Minibinder variants against internal virion protein A from Gyeongsanvirus

Target sequence, possibly a single domain: MNGLPSEMNLLLGFRTSNRLYAVVWGEEIVAVFGIGGVPGVIGFPWMLASPSLSKIRKSFLRECREYVAGMLQEYRHLENYVWAKNEVHIQWLKWLGFEFEPAAPFGINDEPFHRFYRSM

Starting binder, 63 residues: MLTPEERYRRIWRLLNEAARDFREFEREDTPDFYIIEFEENDDGSYTVTVRNPRGEELRLEAR

Structure prediction before any mutation:
Amino acid sequence: MNGLPSEMNLLLGFRTSNRLYAVVWGEEIVAVFGIGGVPGVIGFPWMLASPSLSKIRKSFLRECREYVAGMLQEYRHLENYVWAKNEVHIQWLKWLGFEFEPAAPFGINDEPFHRFYRSM
Amino acid sequence: MLTPEERYRRIWRLLNEAARDFREFEREDTPDFYIIEFEENDDGSYTVTVRNPRGEELRLEAR
């Protein structure tokens, strides 16, 4: 999330991503995620999720480890920003092995965000 | 011309329709990860292609 409205973030994510995925549970889309950037140099993973994703968080996160590993192999360095108040997603990113910088102002509203990253 | 909000809702709706089209009326304990391909057409519309883990595809168009 980069401080833009959710609808702008989804369209921006679609336009800027090299790879895109939908997370489906039953007959419901519970998340969309992807990654943009320059293979071999840097990747910018992102995700937009519905509240329903929390119901399957354990299975989702287990599957995501393989996707994160693949992204690291392809891009060699991953980074992005997460809203500092999104405690749930911060814990998920930590569980997936990302490192975190202290929160700092970011985006169009100067809200606090953590830069998270992971390198090969 | 659709606003960004209207386009977001339409794309999300189309993705949910694809999920319903690919799945029977059963719930699973684990999620599936569908592959999305996105193209912006010359007329400003979008084509979204969704592929499920079995390799079935649906092509969906939103304006």

The site combined an exposed target strand edge (L20 to W25), the adjoining turn and I29, and helical surfaces around L11, F14 and F60. The binder's first strand paired with that edge, its helix lay alongside, and the connecting loop approached the turn. All structures and binding effects here were computed, and none was measured. Each variant was compared with the template, the best design up to then. Residues belong to the binder unless marked as the target's.

Variant 1 made the helix edits Y8H and N16W. Y8 had touched target E7 and L10, and N16 had hydrogen-bonded to the target I29 backbone. Predicted binding held steady, so the template stayed. H8 added a hydrogen bond to the target E7 backbone, while W16 lost its own but reached target E28, perhaps an even trade.

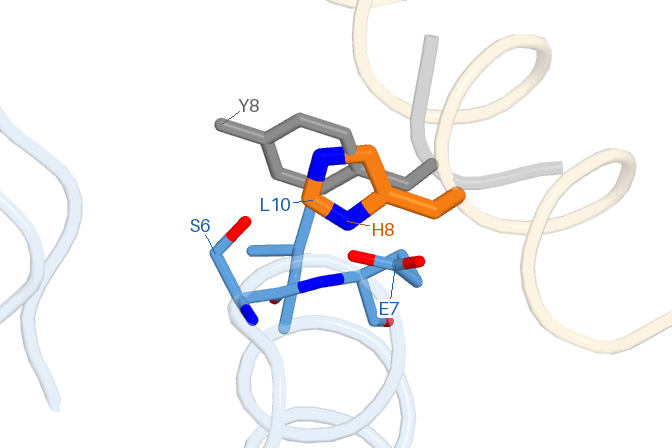
Y8H near target E7 and L10, with the old side chain gray, the new one orange and target residues blue. These views use one predicted model apiece and draw its polar contacts as dashes; the description keeps to bonds found in a majority of the models.

Variant 2 combined E5R, Y8F, D32V and I36V. E5 and Y8 had met target E7, D32 had paired with the target V24 backbone, and I36 had touched target F14 and L20 to A22. The set was predicted to boost binding and became the template. Contacts changed little, though V36 no longer reached target F14. Removing an acid beside target E7 and placing strand-favoring valines along the paired edge may have helped.

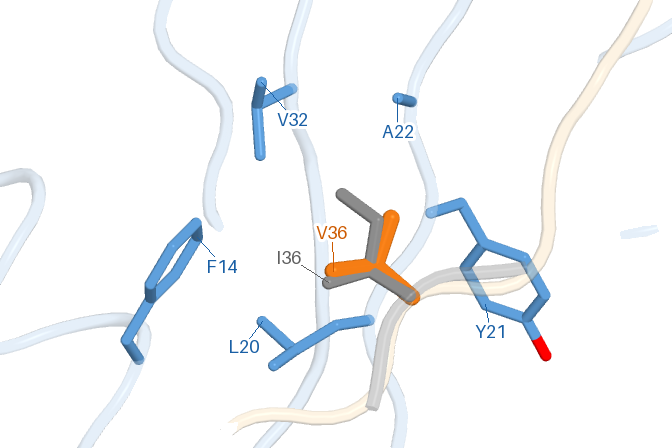
I36V among target F14, L20, Y21 and A22.

Variant 3 shortened two loop acids with E26D and E28D. E26 had no stable partner, whereas the E28 backbone had hydrogen-bonded to target W25. The pair was predicted to diminish binding sharply and was dropped. That bond disappeared, and P31 left target I56 and S59, suggesting that the aspartates reshaped the loop.

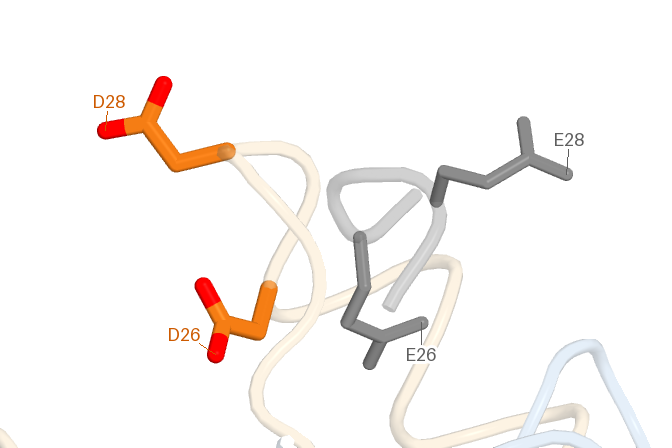
E26D and E28D, with the old binder laid onto the new pose and no target residue close enough to draw.

Variant 4 introduced F8I, E26Q, F38K and E40P. F8 had touched target E7 and L10, E26 nothing consistently, and F38 target F14 and R15, with E40 salt-bridging that arginine. Predicted binding diminished greatly, and the edits were discarded. No reliable bound arrangement emerged. Possible causes included losing two aromatic rings, bringing lysine near an arginine and putting proline in a strand.

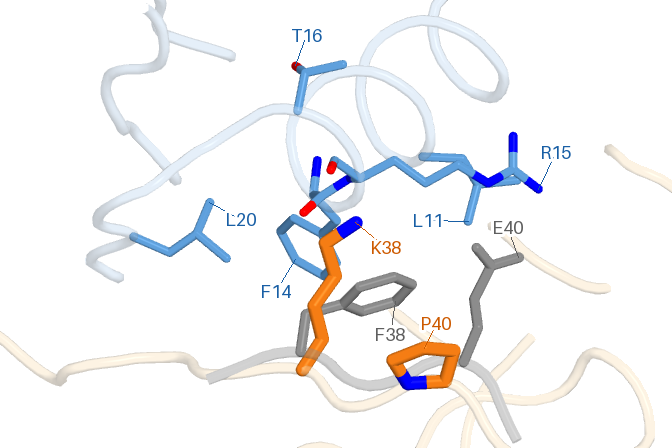
F38K and E40P near target F14 and R15, with the variant laid onto the template's pose.

Variant 5 carried N16L, R20E, P31L and F38V. N16 had contacted target I29, R20 target E27, P31 target V23, I56 and S59, and F38 target F14 and R15. Binding was predicted to stay similar, and the template was retained. The binder shifted: L31 took over backbone pairing with target V24 from V32, and V38 only grazed target F14. New contacts, including a backbone bond from D29 to target G26, may have offset the losses.

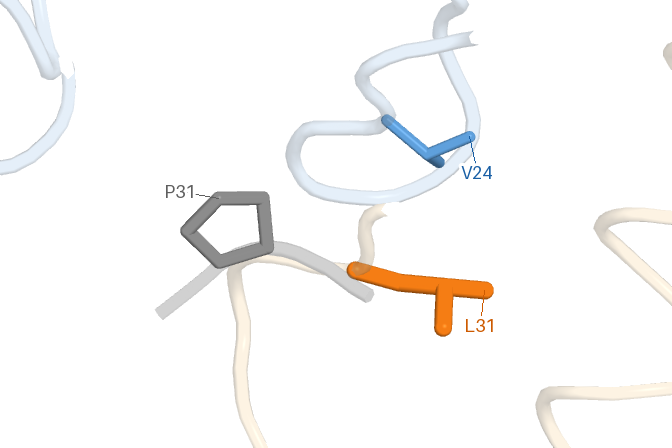
P31L beside target V24, with the old binder laid onto the new pose.

Variant 6 paired T30R in the loop with Y34F in the strand. T30 had only brushed target W25 and S59, while Y34 had lain against target A22 and V24. These edits were predicted to boost binding and were carried forward. R30 formed a salt bridge with target E63, and F34 kept its backbone bond to target A22 and contact with target V24. The charge pair and the removal of a hydroxyl from a nonpolar surface were both plausible contributors.

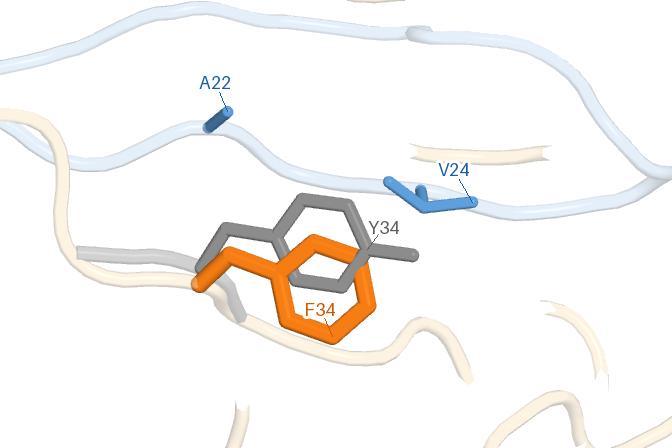
Y34F beside target A22 and V24.

Variant 7 made P4D and R20L in the helix. P4 had touched target M8, and R20 had scarcely reached target E27. A large drop in binding was predicted, so neither was kept. D4 touched target M8 and L11, and L20 met target E27. An unpaired acid against nonpolar residues might have been costly, but the contacts gave no clear explanation.

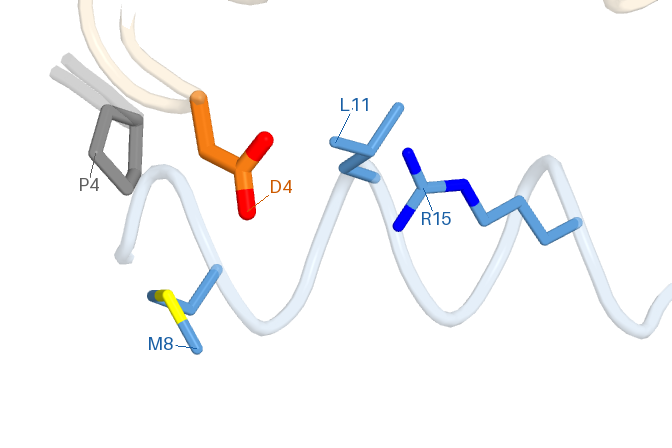
P4D near target M8, L11 and R15.

Variant 8 joined P4D with I11Q, replacing residues that had touched target M8 and F14, respectively. Predicted binding was essentially unchanged, as was the template. D4 now salt-bridged target R15, Q11 stayed against target F14, F8 reached target L11 and F14, and R9 paired with target E7. Losses elsewhere, including N16's hydrogen bond, possibly cancelled these gains.

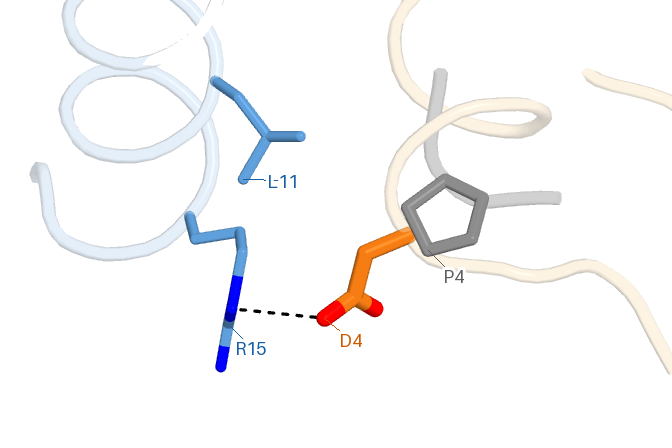
P4D near target L11 and R15, with the old binder laid onto the new pose.

Variant 9 combined I11Q with A19I. I11 had rested on target F14, and A19 on target V24. The combination was predicted to boost binding and became the template. I19 spanned target V24 and I29, and the F8 and R9 gains recurred, although N16 left target I29. Since I11Q had also appeared in a neutral variant, better filling of this hydrophobic patch by isoleucine was the likelier explanation, though A19I was never tested alone.

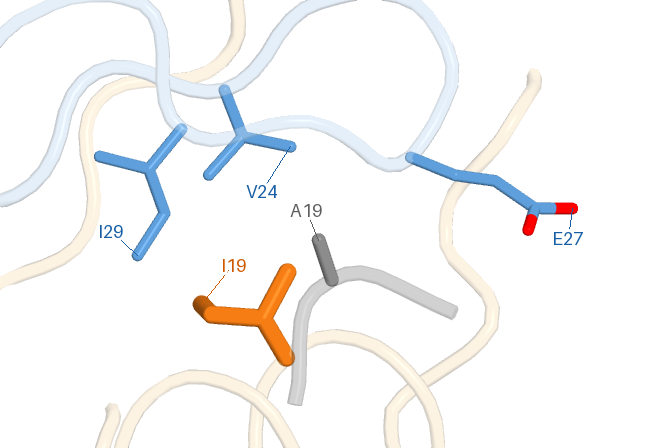
A19I among target V24, E27 and I29.

Variant 10 enlarged two side chains with L15F and V36I. L15 had touched target I29, and V36 target L20 to A22. This was predicted to diminish binding markedly, and the template stood. F15 reached target A22, but I36 lost target Y21 and I19 lost target I29. Both enlarged residues bordered target A22, suggesting crowding between helix and strand.

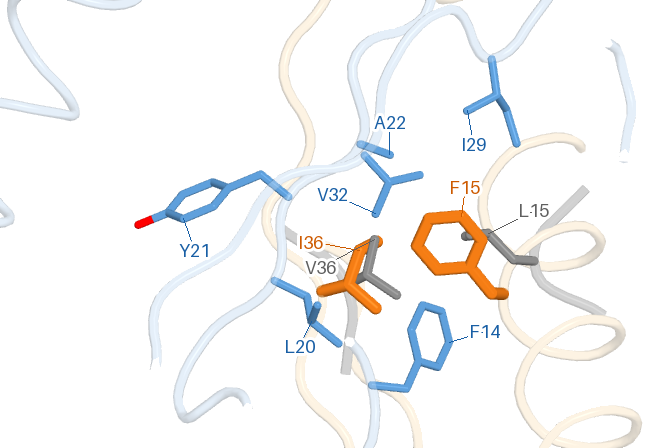
L15F and V36I around target L20, Y21, A22 and I29.

Variant 11 tried F8W and F34W. F8 had contacted target E7, L10, L11 and F14, and F34 had covered target V24. Modelled binding diminished steeply, and both edits were set aside. W8 lost target E7 and L11 while reaching target M1, and W34 added side-chain contact with target A22. One or both indoles were probably too bulky to sit as phenylalanine had.

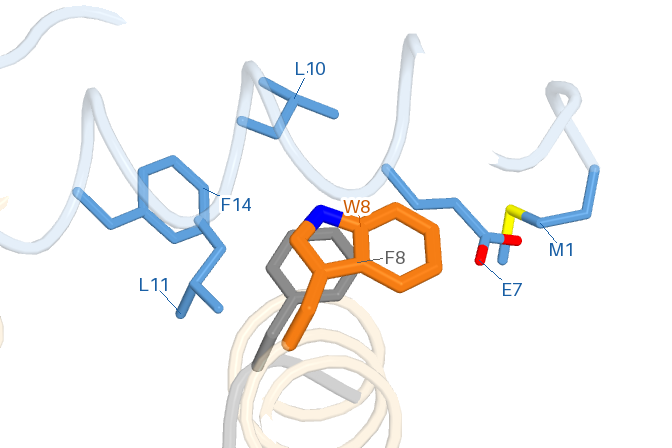
F8W among target M1, E7, L10, L11 and F14.

Variant 12 brought together R7Q, E26L and I35P. R7 and E26 had lacked lasting contacts, and I35 had touched target Y21. A boost in binding was predicted, making this the template. Q7 met target L11 and hydrogen-bonded to target R15, and P35 remained against target Y21. L26 settled onto target V24, G26 and E27, while R27 gained a backbone bond to target G26. Replacing like charges near target R15 and E27 with side chains that engaged the surface probably helped.

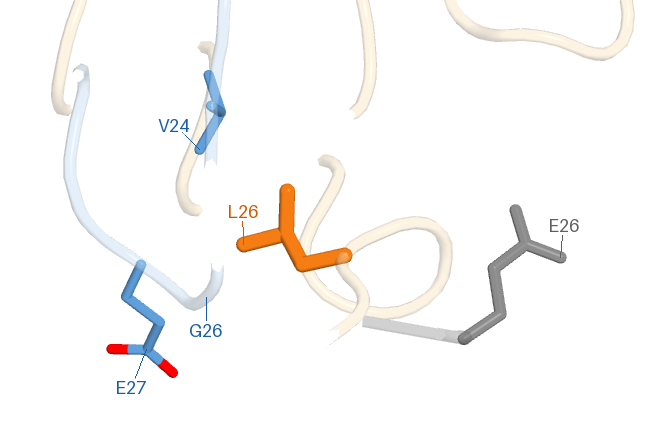
E26L beside target V24, G26 and E27, with the old binder laid onto the new pose.

Variant 13 made P4D and E17R. P4 had touched target M8, while E17 had no regular partner. The predicted effect on binding was negligible, and the template remained. D4 added target L11 and a salt bridge to target R15, but R17 stayed unengaged. The cost of partly burying the acid may have balanced the bridge.

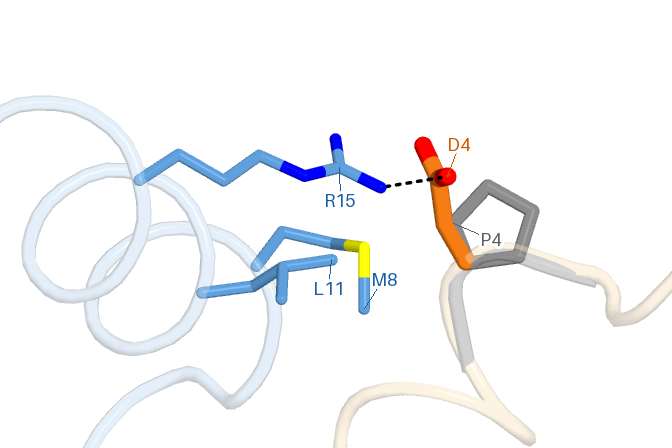
P4D with target M8, L11 and R15.

Variant 14 coupled L2K with P4D. L2 had made no sustained contact, and P4 had rested against target M8. Binding was again predicted to hold level, and neither edit was adopted. K2 found no partner, and D4 repeated its bridge to target R15, apparently without net benefit.

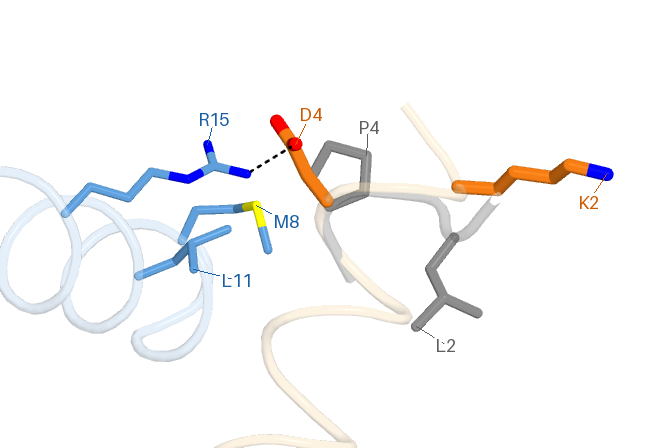
L2K and P4D, with target M8, L11 and R15.

Variant 15 introduced R5Y, R30G, P31M and F33M. R5 and R30 had salt-bridged target E7 and E63. P31 had touched target V23, I56, S59 and F60, and F33 had nestled among target V23, F33, F60, E63, C64 and Y67. The set was predicted to diminish binding substantially and was dropped. Both bridges vanished and M33 lost target C64, although M31 kept proline's contacts. Lost charge pairing, a looser loop and poorer pocket filling could each have contributed.

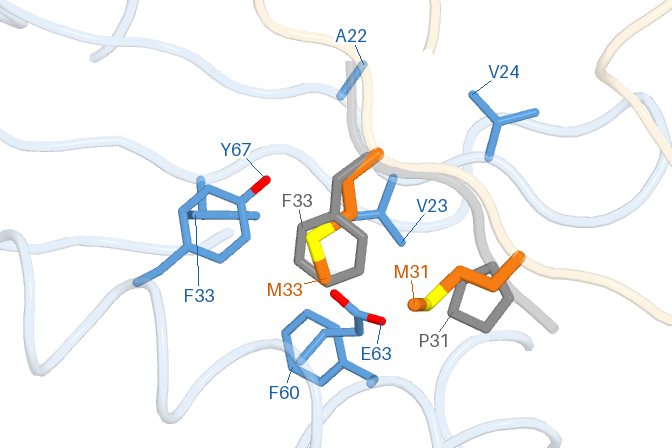
P31M and F33M near target V23, F33, F60, E63 and Y67.

Variant 16 changed the strand with F38V and E39K. F38 had touched target F14 and L20, and E39 had no persistent contact. Predicted binding barely moved, leaving the template in place. V38 kept both partners and K39 gained none, suggesting that a smaller hydrophobic residue sufficed at 38.

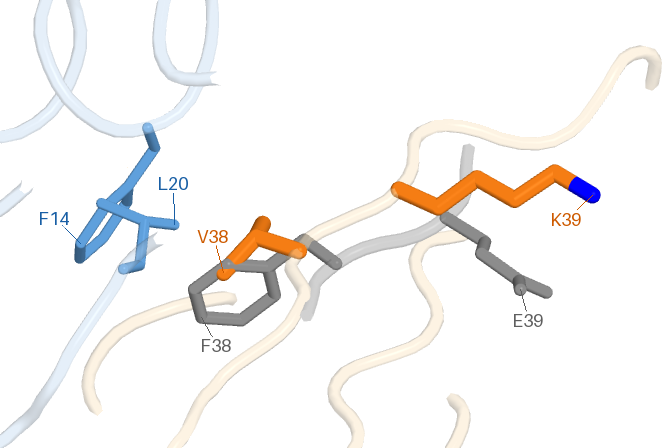
F38V and E39K, with target F14 and L20.

Variant 17 revisited P4D and R20L on the current template, where P4 touched target M8 and R20 had no firm partner. This time binding was predicted to be about the same, and the edits were not kept. D4 bridged to target R15, L20 touched target E27 and R23 paired with that glutamate, while R5 lost its salt bridge. D4 having a charge partner might explain the contrast with variant 7.

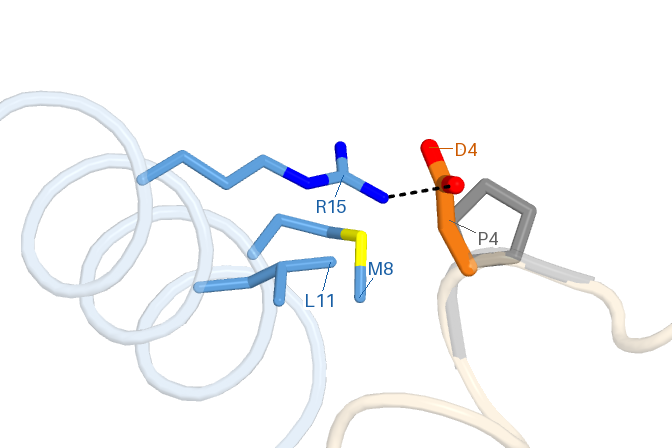
P4D beside target M8, L11 and R15.

Variant 18 altered the loop with L26D, R27S and P31L. L26 had covered target V24, G26 and E27, R27 had bonded to the target G26 backbone, and P31 had lain between target V23 and the helix bearing target F60. Predicted binding diminished strongly, so the template stayed. D26 and S27 lost their contacts, L31 traded target V23 for W25, and E28 lost its backbone bond to target W25. The loop seemed to loosen, perhaps partly through repulsion between D26 and target E27.

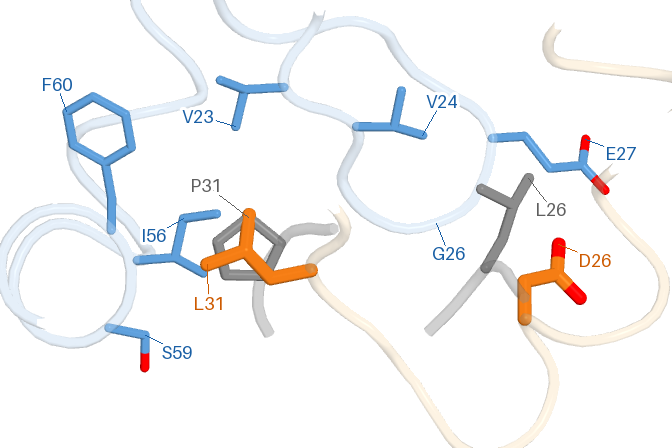
L26D and P31L near target V23, V24, G26, E27 and F60.

Variant 12 was the best overall, with a confidently modelled interface and far better predicted binding than the start. It carried E5R, R7Q, Y8F, I11Q, A19I, E26L, T30R, D32V, Y34F, I35P and I36V.

Final binder: MLTPREQFRRQWRLLNEAIRDFREFLREDRPVFFPVEFEENDDGSYTVTVRNPRGEELRLEAR

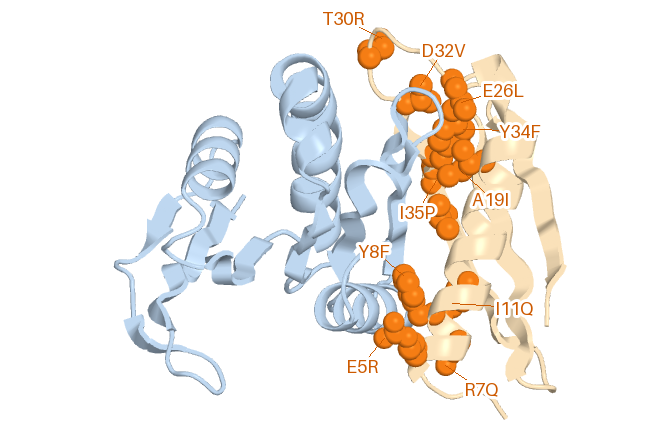
The final complex, with the target pale blue, the binder pale orange and side chains differing from the start as orange spheres.

The predictions favored a binder strand whose backbone at 32, 34 and 36 paired with target V24, A22 and L20, with F33 filling the pocket by target F60 and Y67. On the helix, they favored phenylalanine at 8 against target L10, L11 and F14, the unvaried W12 by target I29, and medium aliphatic residues at 15 and 19. The preferred loop had leucine at 26 and backbone bonds to target W25 and G26. Around the rim, arginines at 5, 9 and 30 complemented target E7 and E63, and glutamine at 7 suited target R15.

Position 38 tolerated a smaller hydrophobic residue, and an extra salt bridge from position 4 brought no predicted gain. Because edits came in groups, the warnings applied to combinations: the predictions disfavored added bulk at 8 and 34 or at 15 and 36, loop changes that included aspartate at 26, and sets that stripped away aromatic contacts and salt bridges together.